Designing a nanobody against a Cadophora stress-response A/B barrel protein

A histidine near the end of a helix is the landmark of this site, with acidic, basic and hydrophobic side chains for neighbours. The target is a stress-response A/B barrel domain-containing protein from Cadophora, possibly just one domain of it, and the binder is a nanobody. Nothing here is measured: both structures and binding effects are computational predictions.

Target sequence: MGGIIRVIMCKIPSEKGQQEFIELYRTMGATAVKDKKPYIVSLTIGVIYPDERSKGFNVVGKTEFKDLDDMKYYEIECEAHQKMKVRAHEIGIEDYILAYYEPAVEVTH

Starting nanobody: QVQLVEYGGGSVQAGGYLRLSCVASGSISNISVVGWYRQAPGKERELVASITRSGYTDYADSVKGRFTISRDNAKNTVYLQMNSLKPEDTAVYYCAAFDSLAPFSPYWGQGTQVTVSS

Backbone model:
Amino acid sequence: MGGIIRVIMCKIPSEKGQQEFIELYRTMGATAVKDKKPYIVSLTIGVIYPDERSKGFNVVGKTEFKDLDDMKYYEIECEAHQKMKVRAHEIGIEDYILAYYEPAVEVTH
Amino acid sequence: QVQLVEYGGGSVQAGGYLRLSCVASGSISNISVVGWYRQAPGKERELVASITRSGYTDYADSVKGRFTISRDNAKNTVYLQMNSLKPEDTAVYYCAAFDSLAPFSPYWGQGTQVTVSS
């Protein structure tokens, strides 16, 4: 208990832009540190399968943190994430939905 | 709401220098990155330099070694020191501020003209 999941879903019209955004996450995930140590518990990003229920959102990133403090560090202080924000602006992201939460249920098999 | 005002634009001869200022006001507590962009006539707006809240800087290849971005948190001001100016640096320079909670939609200043004559 205490882990934090952060999800962002984006509308990125061009396929080139989608792949550029994924590459930004790859670089950010490889370089993100807190006190010179990796702190992101897990990170995934992918292209959303076409489906009318997705409402035009076509890329989703998911980032897991140990606690809320690490998630706030990610948003405000993390150099790798801040560099990604600037570059992402140039991609042409039309919209996004962002949510973060503590899992109430977690089942693994 | 965030307001950004650029200062320091003007005309200078090649080889000269200028220092631009971007003064931020309003609800600025969540601003995580400030960038300078420029747009020359007939060209797309391009990133010139950025600085994070913690002071990490990044530069476009075309300005590395000539431009320096810095910040003064007490004055809510970000500077762009522009040395060894070239005619190709002529553009409208814009300040942009990125909110930590809305990273893809920066606030923009009105822009300031920089003109470098040969």

Numbering runs sequentially along each chain, with no antibody scheme. That histidine is the target's H89. Every swap is made in the nanobody, on the running best.

Trial 1. The swaps are S to M at position 50 in CDR2 and S to D at position 100 in CDR3. Against the target, this variant is predicted to perform on par with the running best. M50 keeps the contact with the target's V86 and also reaches K83, while D100 only grazes the I76 that serine packs against. The binder's T52 and S54 lose their hydrogen bonds to the target's E79, so gains and losses may cancel. Neither swap is kept.

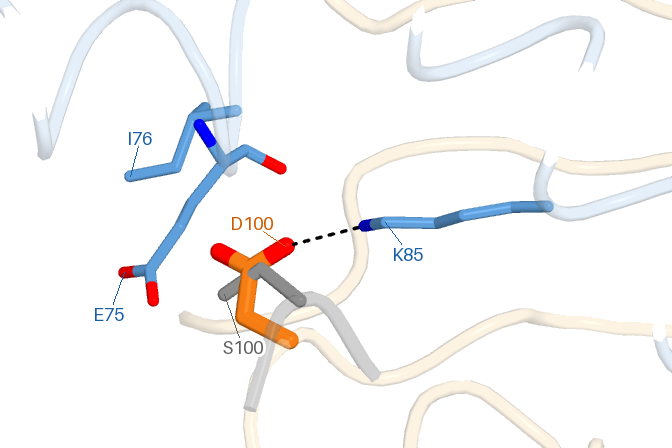
S to D at position 100 near the target's E75, I76 and K85, with the old side chain gray, the new one orange and target residues blue. Only one of the repeated predictions is pictured each time, with dashes for its possible hydrogen bonds; the discussion ignores those that don't recur across predictions.

Trial 2. Here it is R to T at position 53 in CDR2 and F to W at position 98 in CDR3. The modelled interface binds better. The long arginine hardly meets the target, whereas compact T53 hydrogen-bonds to its E77 and Q82. W98 retains the contacts with the target's V86 and H89 and extends to K85, plausibly because the larger ring covers more helix. Either could be responsible, and both carry forward.

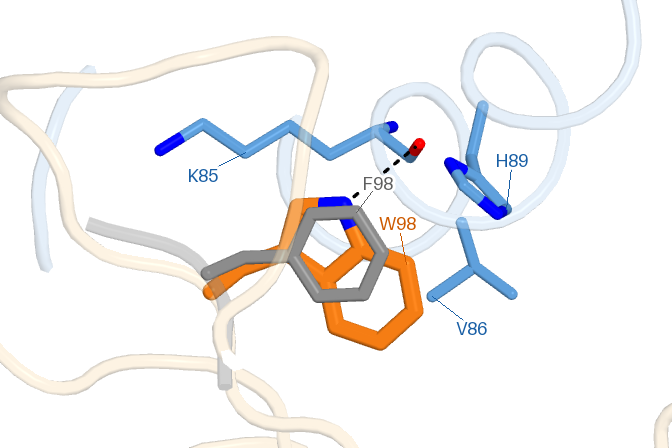
F to W at position 98, with the target's K85, V86 and H89.

Trial 3. With S to R at position 32 in CDR1 and S to E at position 100, predicted affinity falls sharply. The serines lie against the target, S32 at Q82 and S100 at E75 and I76, but the variant yields no reliable binding arrangement to compare. Arginine may be too bulky, or glutamate may be repelled by E75, although aspartate is tolerated there in trial 1. Both are dropped.

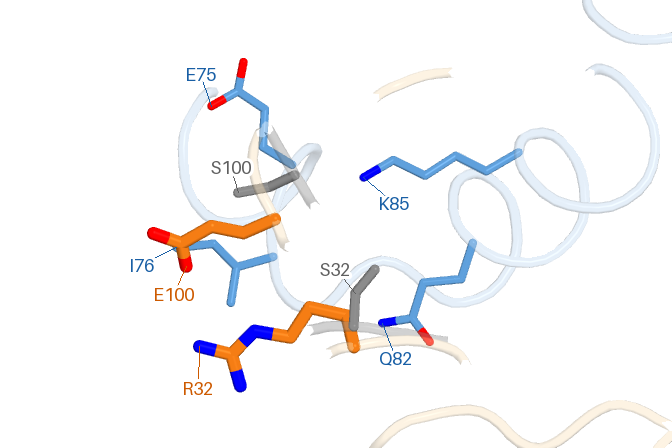
S to E at position 100 and S to R at position 32, with the target's E75, I76, Q82 and K85.

Trial 4. Following T to K at position 52 and S to K at position 54, both in CDR2, predicted binding is reduced. Lysine looks a natural partner for the target's E79, yet neither forms a salt bridge. K52 trades E79 for K83 while staying on Q82, and K54 gives up serine's hydrogen bond to E79. These side chains may be too long for so close an acid. The running best stands.

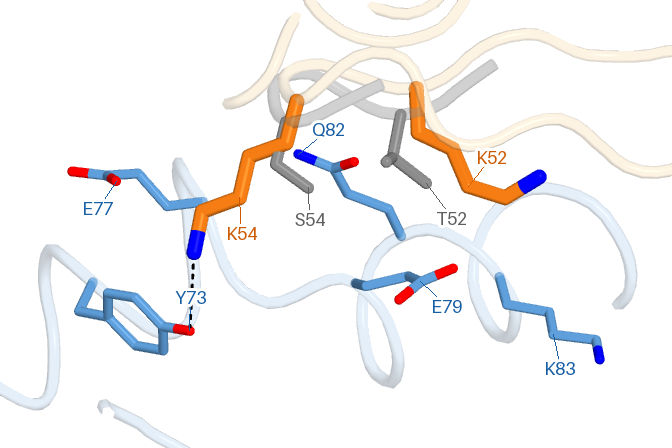
T to K at position 52 and S to K at position 54, with the target's E77, E79, Q82 and K83.

Trial 5. The variant with S to Q at position 100 and F to Y at position 104, both in CDR3, is predicted to perform far better than the running best. Q100 adds a hydrogen bond to the target's E75, which a neutral amide can offer without charge repulsion. Y104 stays in the hydrophobic pocket formed by the target's I8, F21, A88 and I93, exchanging C10 and Y96 for M84. The binder's S32 also gains a hydrogen bond to the backbone of the target's I76. The credit cannot be divided, and both swaps carry forward.

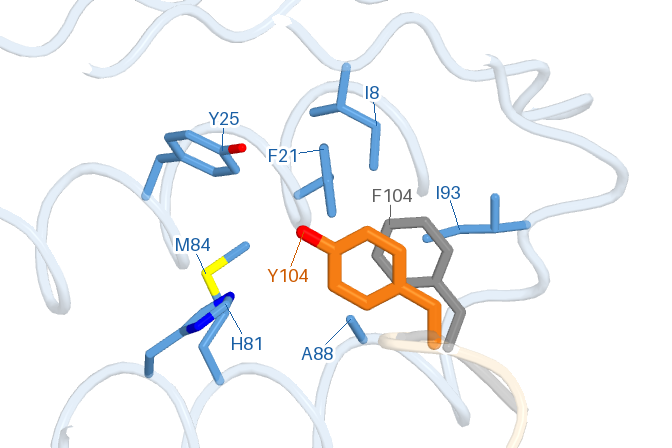
F to Y at position 104, among the target's I8, F21, Y25, H81, M84, A88 and I93.

Trial 6. For Y to Q at position 56 in CDR2 and L to N at position 101 in CDR3, the computed interface binds better. Q56 gives up tyrosine's packing on the target's K83 but hydrogen-bonds to E79. N101 makes the same backbone hydrogen bond to the target's Y96 as leucine does. The contacts point toward position 56, without isolating it, and the gain comes despite Q100 losing its bond to the target's E75. This becomes the running best.

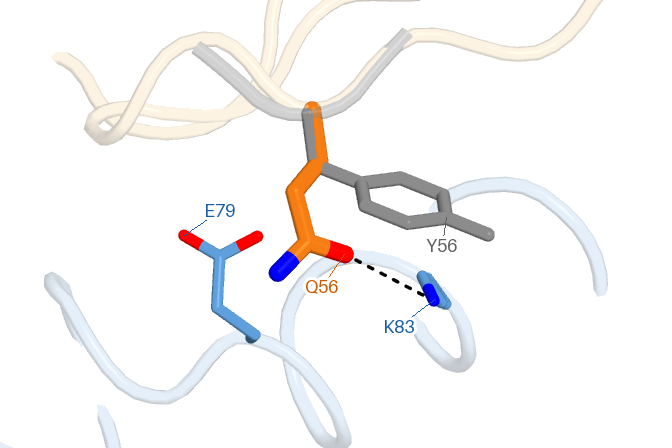
Y to Q at position 56, with the target's E79 and K83.

Trial 7. With S to N at position 32 and Y to L at position 104, expected affinity drops steeply. N32 finds hydrogen bonds to the target's K85 and the backbone of E75 and I76. L104, however, touches only the target's I93 and Y96, leaving I8, F21, M84 and A88 behind. Leucine is hydrophobic but probably cannot fill the pocket as a ring does. Neither is kept.

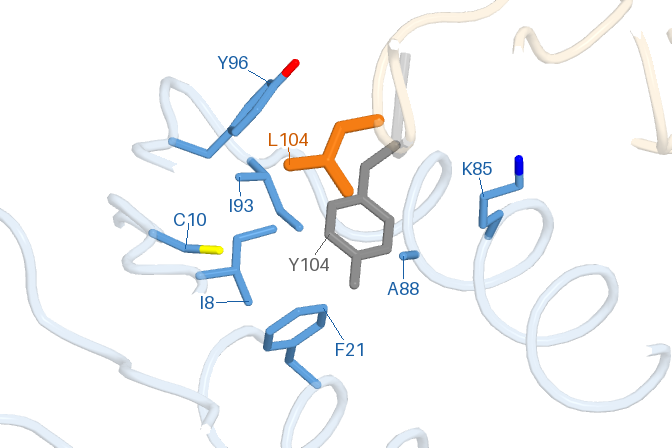
Y to L at position 104, with the target's I8, F21, A88, I93 and Y96.

Trial 8. Following S to N at position 54 and P to L at position 106 in CDR3, predicted binding is greatly reduced. N54 still bonds to the target's E79 and adds the backbone of E77, but serine's backbone bond to E79 goes. L106 rests on the target's H89 just as proline does. These changes hardly explain so large a drop, though CDR1 also loses contacts with the target's I76 and Q82, perhaps because the loops reseat. Both are dropped.

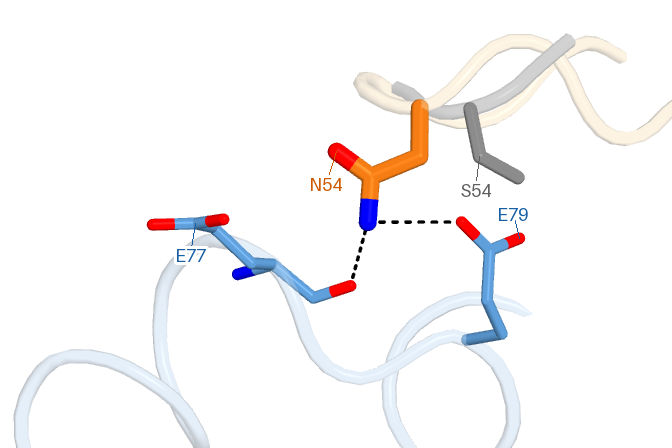
S to N at position 54, with the target's E77 and E79.

Trial 9. The variant with T to G at position 52 and Q to N at position 100 is predicted to perform far worse than the running best. Glycine has no side chain to replace threonine's hydrogen bond to the target's E79 or its packing on E79 and Q82. N100 keeps touching the target's E75 and adds I76. Position 52 looks the likelier cause, though CDR1 loses backbone hydrogen bonds too. The running best stays.

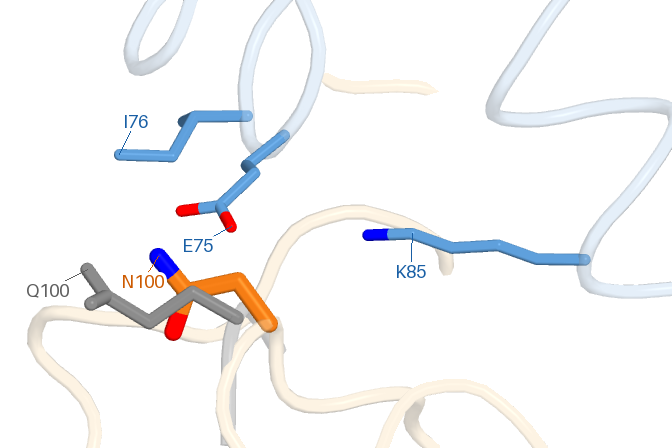
Q to N at position 100, with the target's E75, I76 and K85.

Trial 10. For Q to N at position 56 and W to N at position 98, the modelled interface binds worse. The shorter N56 touches the target's E79 without hydrogen-bonding to it. N98 bonds to the target's H89 but loses tryptophan's broad packing and its bond to the K85 backbone. New framework contacts, including a salt bridge from the binder's R45 to the target's E90, apparently do not compensate. Neither swap is kept.

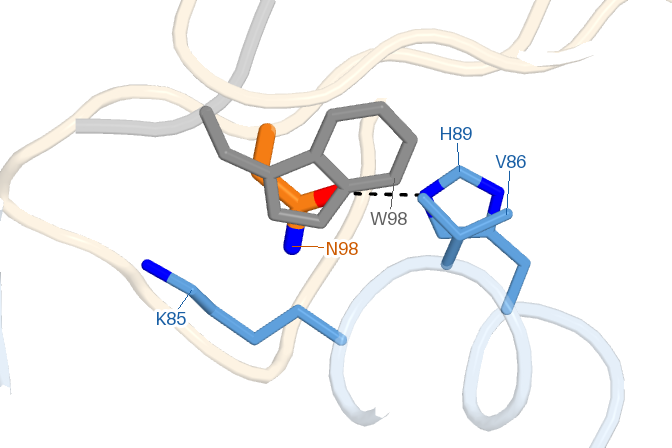
W to N at position 98, with the target's K85, V86 and H89.

Trial 11. With N to Q at position 30 in CDR1 and Y to N at position 104, predicted affinity falls a long way. Q30 has no stable contact, where asparagine leans on the target's I76. N104 leaves the pocket for the target's R6, E75 and L98, and the whole nanobody shifts. A small polar residue presumably makes a poor anchor among hydrophobic side chains. Both are dropped.

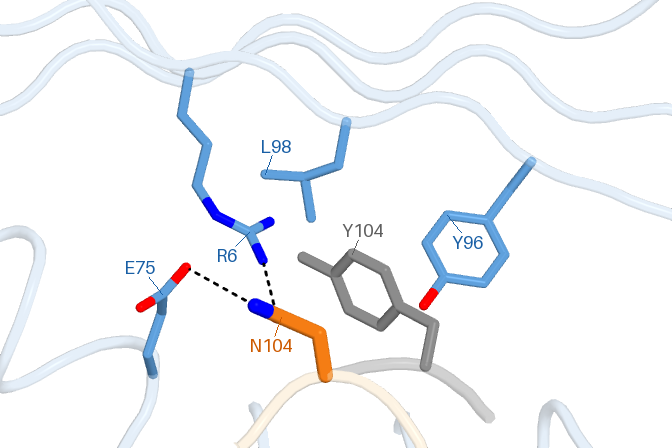
Y to N at position 104, with the old binder laid onto the new pose and the target's R6, E75, Y96 and L98 drawn.

Trial 12. Following V to I at position 33 in CDR1 and D to G at position 99 in CDR3, predicted binding is essentially unaltered. I33 preserves the backbone hydrogen bond to the target's Q82 and the packing on Q82 and V86, losing K85. Position 99 only brushes the target in either form, which may explain the tolerance. The running best is retained.

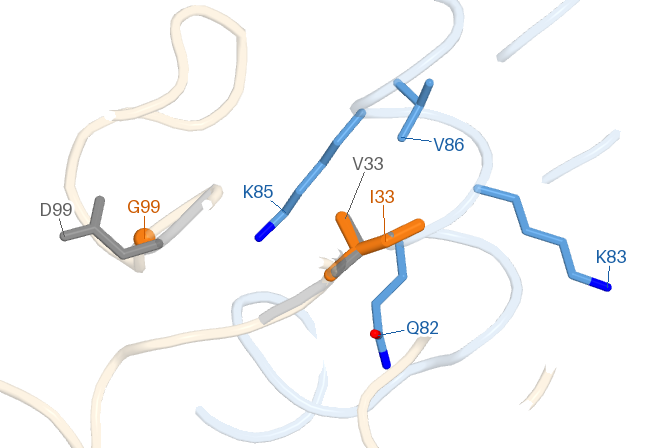
V to I at position 33 and D to G at position 99, with the target's Q82, K83, K85 and V86.

Trial 13. The variant with T to K at position 53 and W to F at position 98 is predicted to perform far worse than the running best. K53 forms a salt bridge with the target's E77 but gives up threonine's side-chain hydrogen bond and packing at Q82. F98 loses the target's H89 and, lacking tryptophan's ring NH, the bond to the K85 backbone. The charge pair seems too little to cover these losses, and neither swap stays.

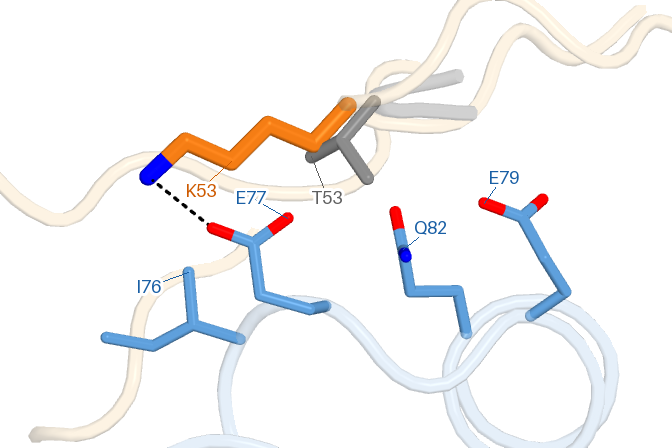
T to K at position 53, with the target's I76, E77, E79 and Q82.

Trial 14. For Y to F at position 104 and P to F at position 106, the computed interface binds much worse. F104 remains in the pocket, trading the target's M84 and K85 for C10 and Y96, while F106 still lies on H89. CDR1 loses contacts at the target's I76. As in trial 8, removing proline may let CDR3 lose a useful shape, but each of those trials has a second swap. Both are dropped.

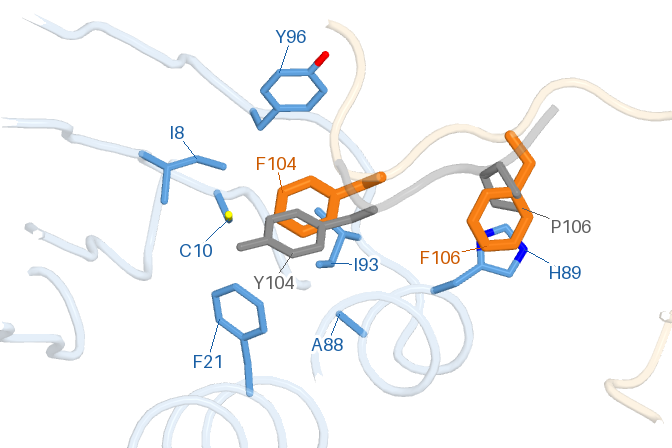
Y to F at position 104 and P to F at position 106, with the target's I8, C10, F21, A88, H89, I93 and Y96.

Trial 15. With S to H at position 54 and Q to Y at position 56, expected affinity falls. H54 hydrogen-bonds to the target's E77 and E79 but lacks serine's backbone bond to E79. Y56 returns to the target's K83 and leaves E79 altogether. As in trial 6, engaging E79 appears more useful than covering K83. The running best stands.

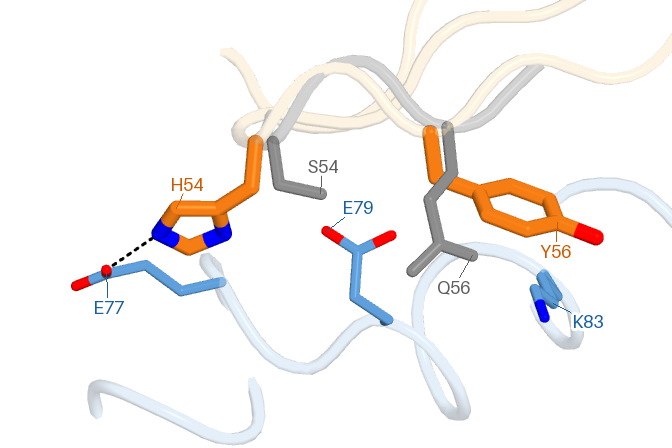
S to H at position 54 and Q to Y at position 56, with the target's E77, E79 and K83.

Trial 16. Following S to T at position 32 and D to S at position 99, predicted binding is reduced. T32 gains the target's Q82 and K85 but loses the hydrogen bond to the I76 backbone, and the binder's N30 slips off I76. S99 remains peripheral. Since position 99 accepts glycine in trial 12, threonine's extra methyl is the stronger suspect. Neither is kept.

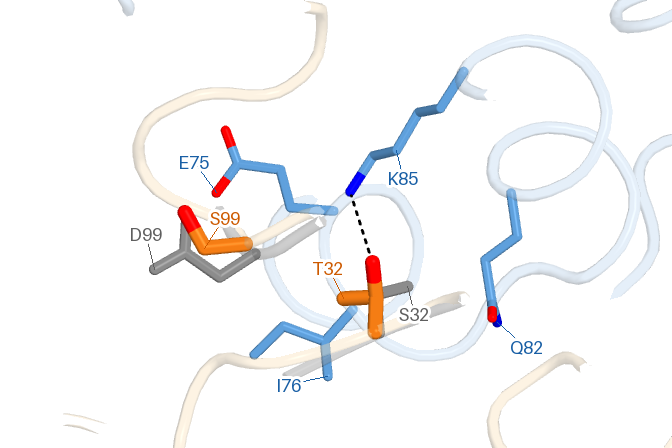
S to T at position 32 and D to S at position 99, with the target's E75, I76, Q82 and K85.

Trial 17. The variant with W to F at position 98 and Y to F at position 104 is predicted to perform worse than the running best. F98 packs on the target's K85, V86 and H89 but cannot hydrogen-bond to the K85 backbone. F104 occupies the pocket without touching the target's M84 or K85. Aromatic character alone seems insufficient at one or both positions, and both swaps are dropped.

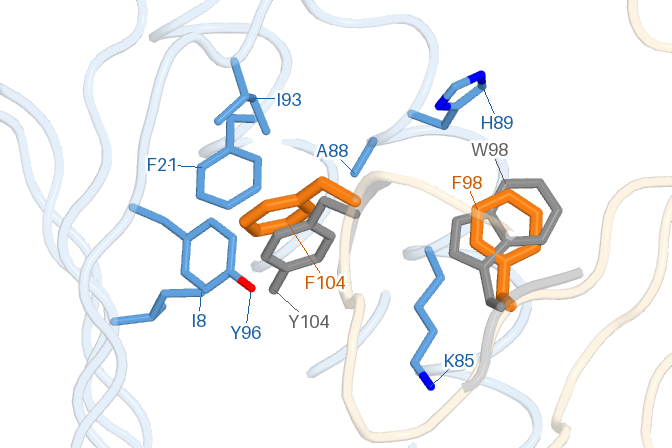
Y to F at position 104 and W to F at position 98, with the target's I8, F21, K85, A88, H89, I93 and Y96.

The overall best is the design from trial 6, carrying T53, Q56, W98, Q100, N101 and Y104. It is predicted to bind far better than the starting nanobody, with a confidently modelled interface.

Final nanobody: QVQLVEYGGGSVQAGGYLRLSCVASGSISNISVVGWYRQAPGKERELVASITTSGQTDYADSVKGRFTISRDNAKNTVYLQMNSLKPEDTAVYYCAAWDQNAPYSPYWGQGTQVTVSS

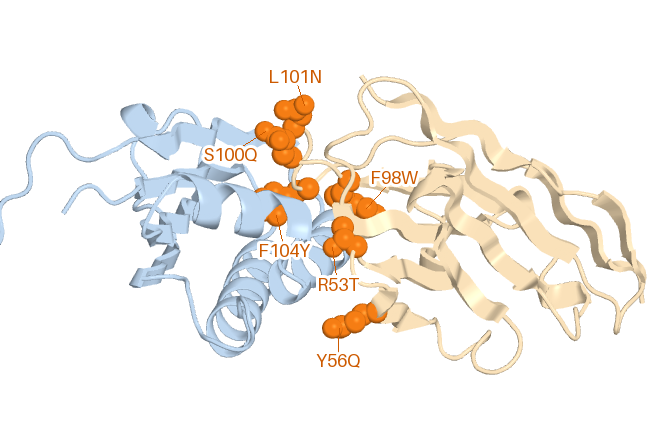
The final complex, with the target pale blue, the binder pale orange and side chains that differ from the start as orange spheres.

So what does this target want? Swaps come in pairs, so individual preferences are inferences, but the predictions favor large aromatics with polar groups in CDR3: Y104 in the target's pocket of I8, F21, M84, A88 and I93, and W98 across its K85, V86 and H89. They also favor neutral Q100 beside the target's E75, and keeping P106, which joins the framework's Y37 and W108 around the target's H89.

In CDR2 they favor modest, uncharged hydrogen-bonding side chains, with T52, S54 and Q56 surrounding the target's E79 and T53 holding its Q82. In CDR1 they favor small S32 against the target's I76, and valine or isoleucine at position 33. Position 99 looks more forgiving. They argue against adding lysines to CDR2 just because acids are nearby, enlarging position 32, replacing the proline at 106, or giving up the rings at 98 and 104.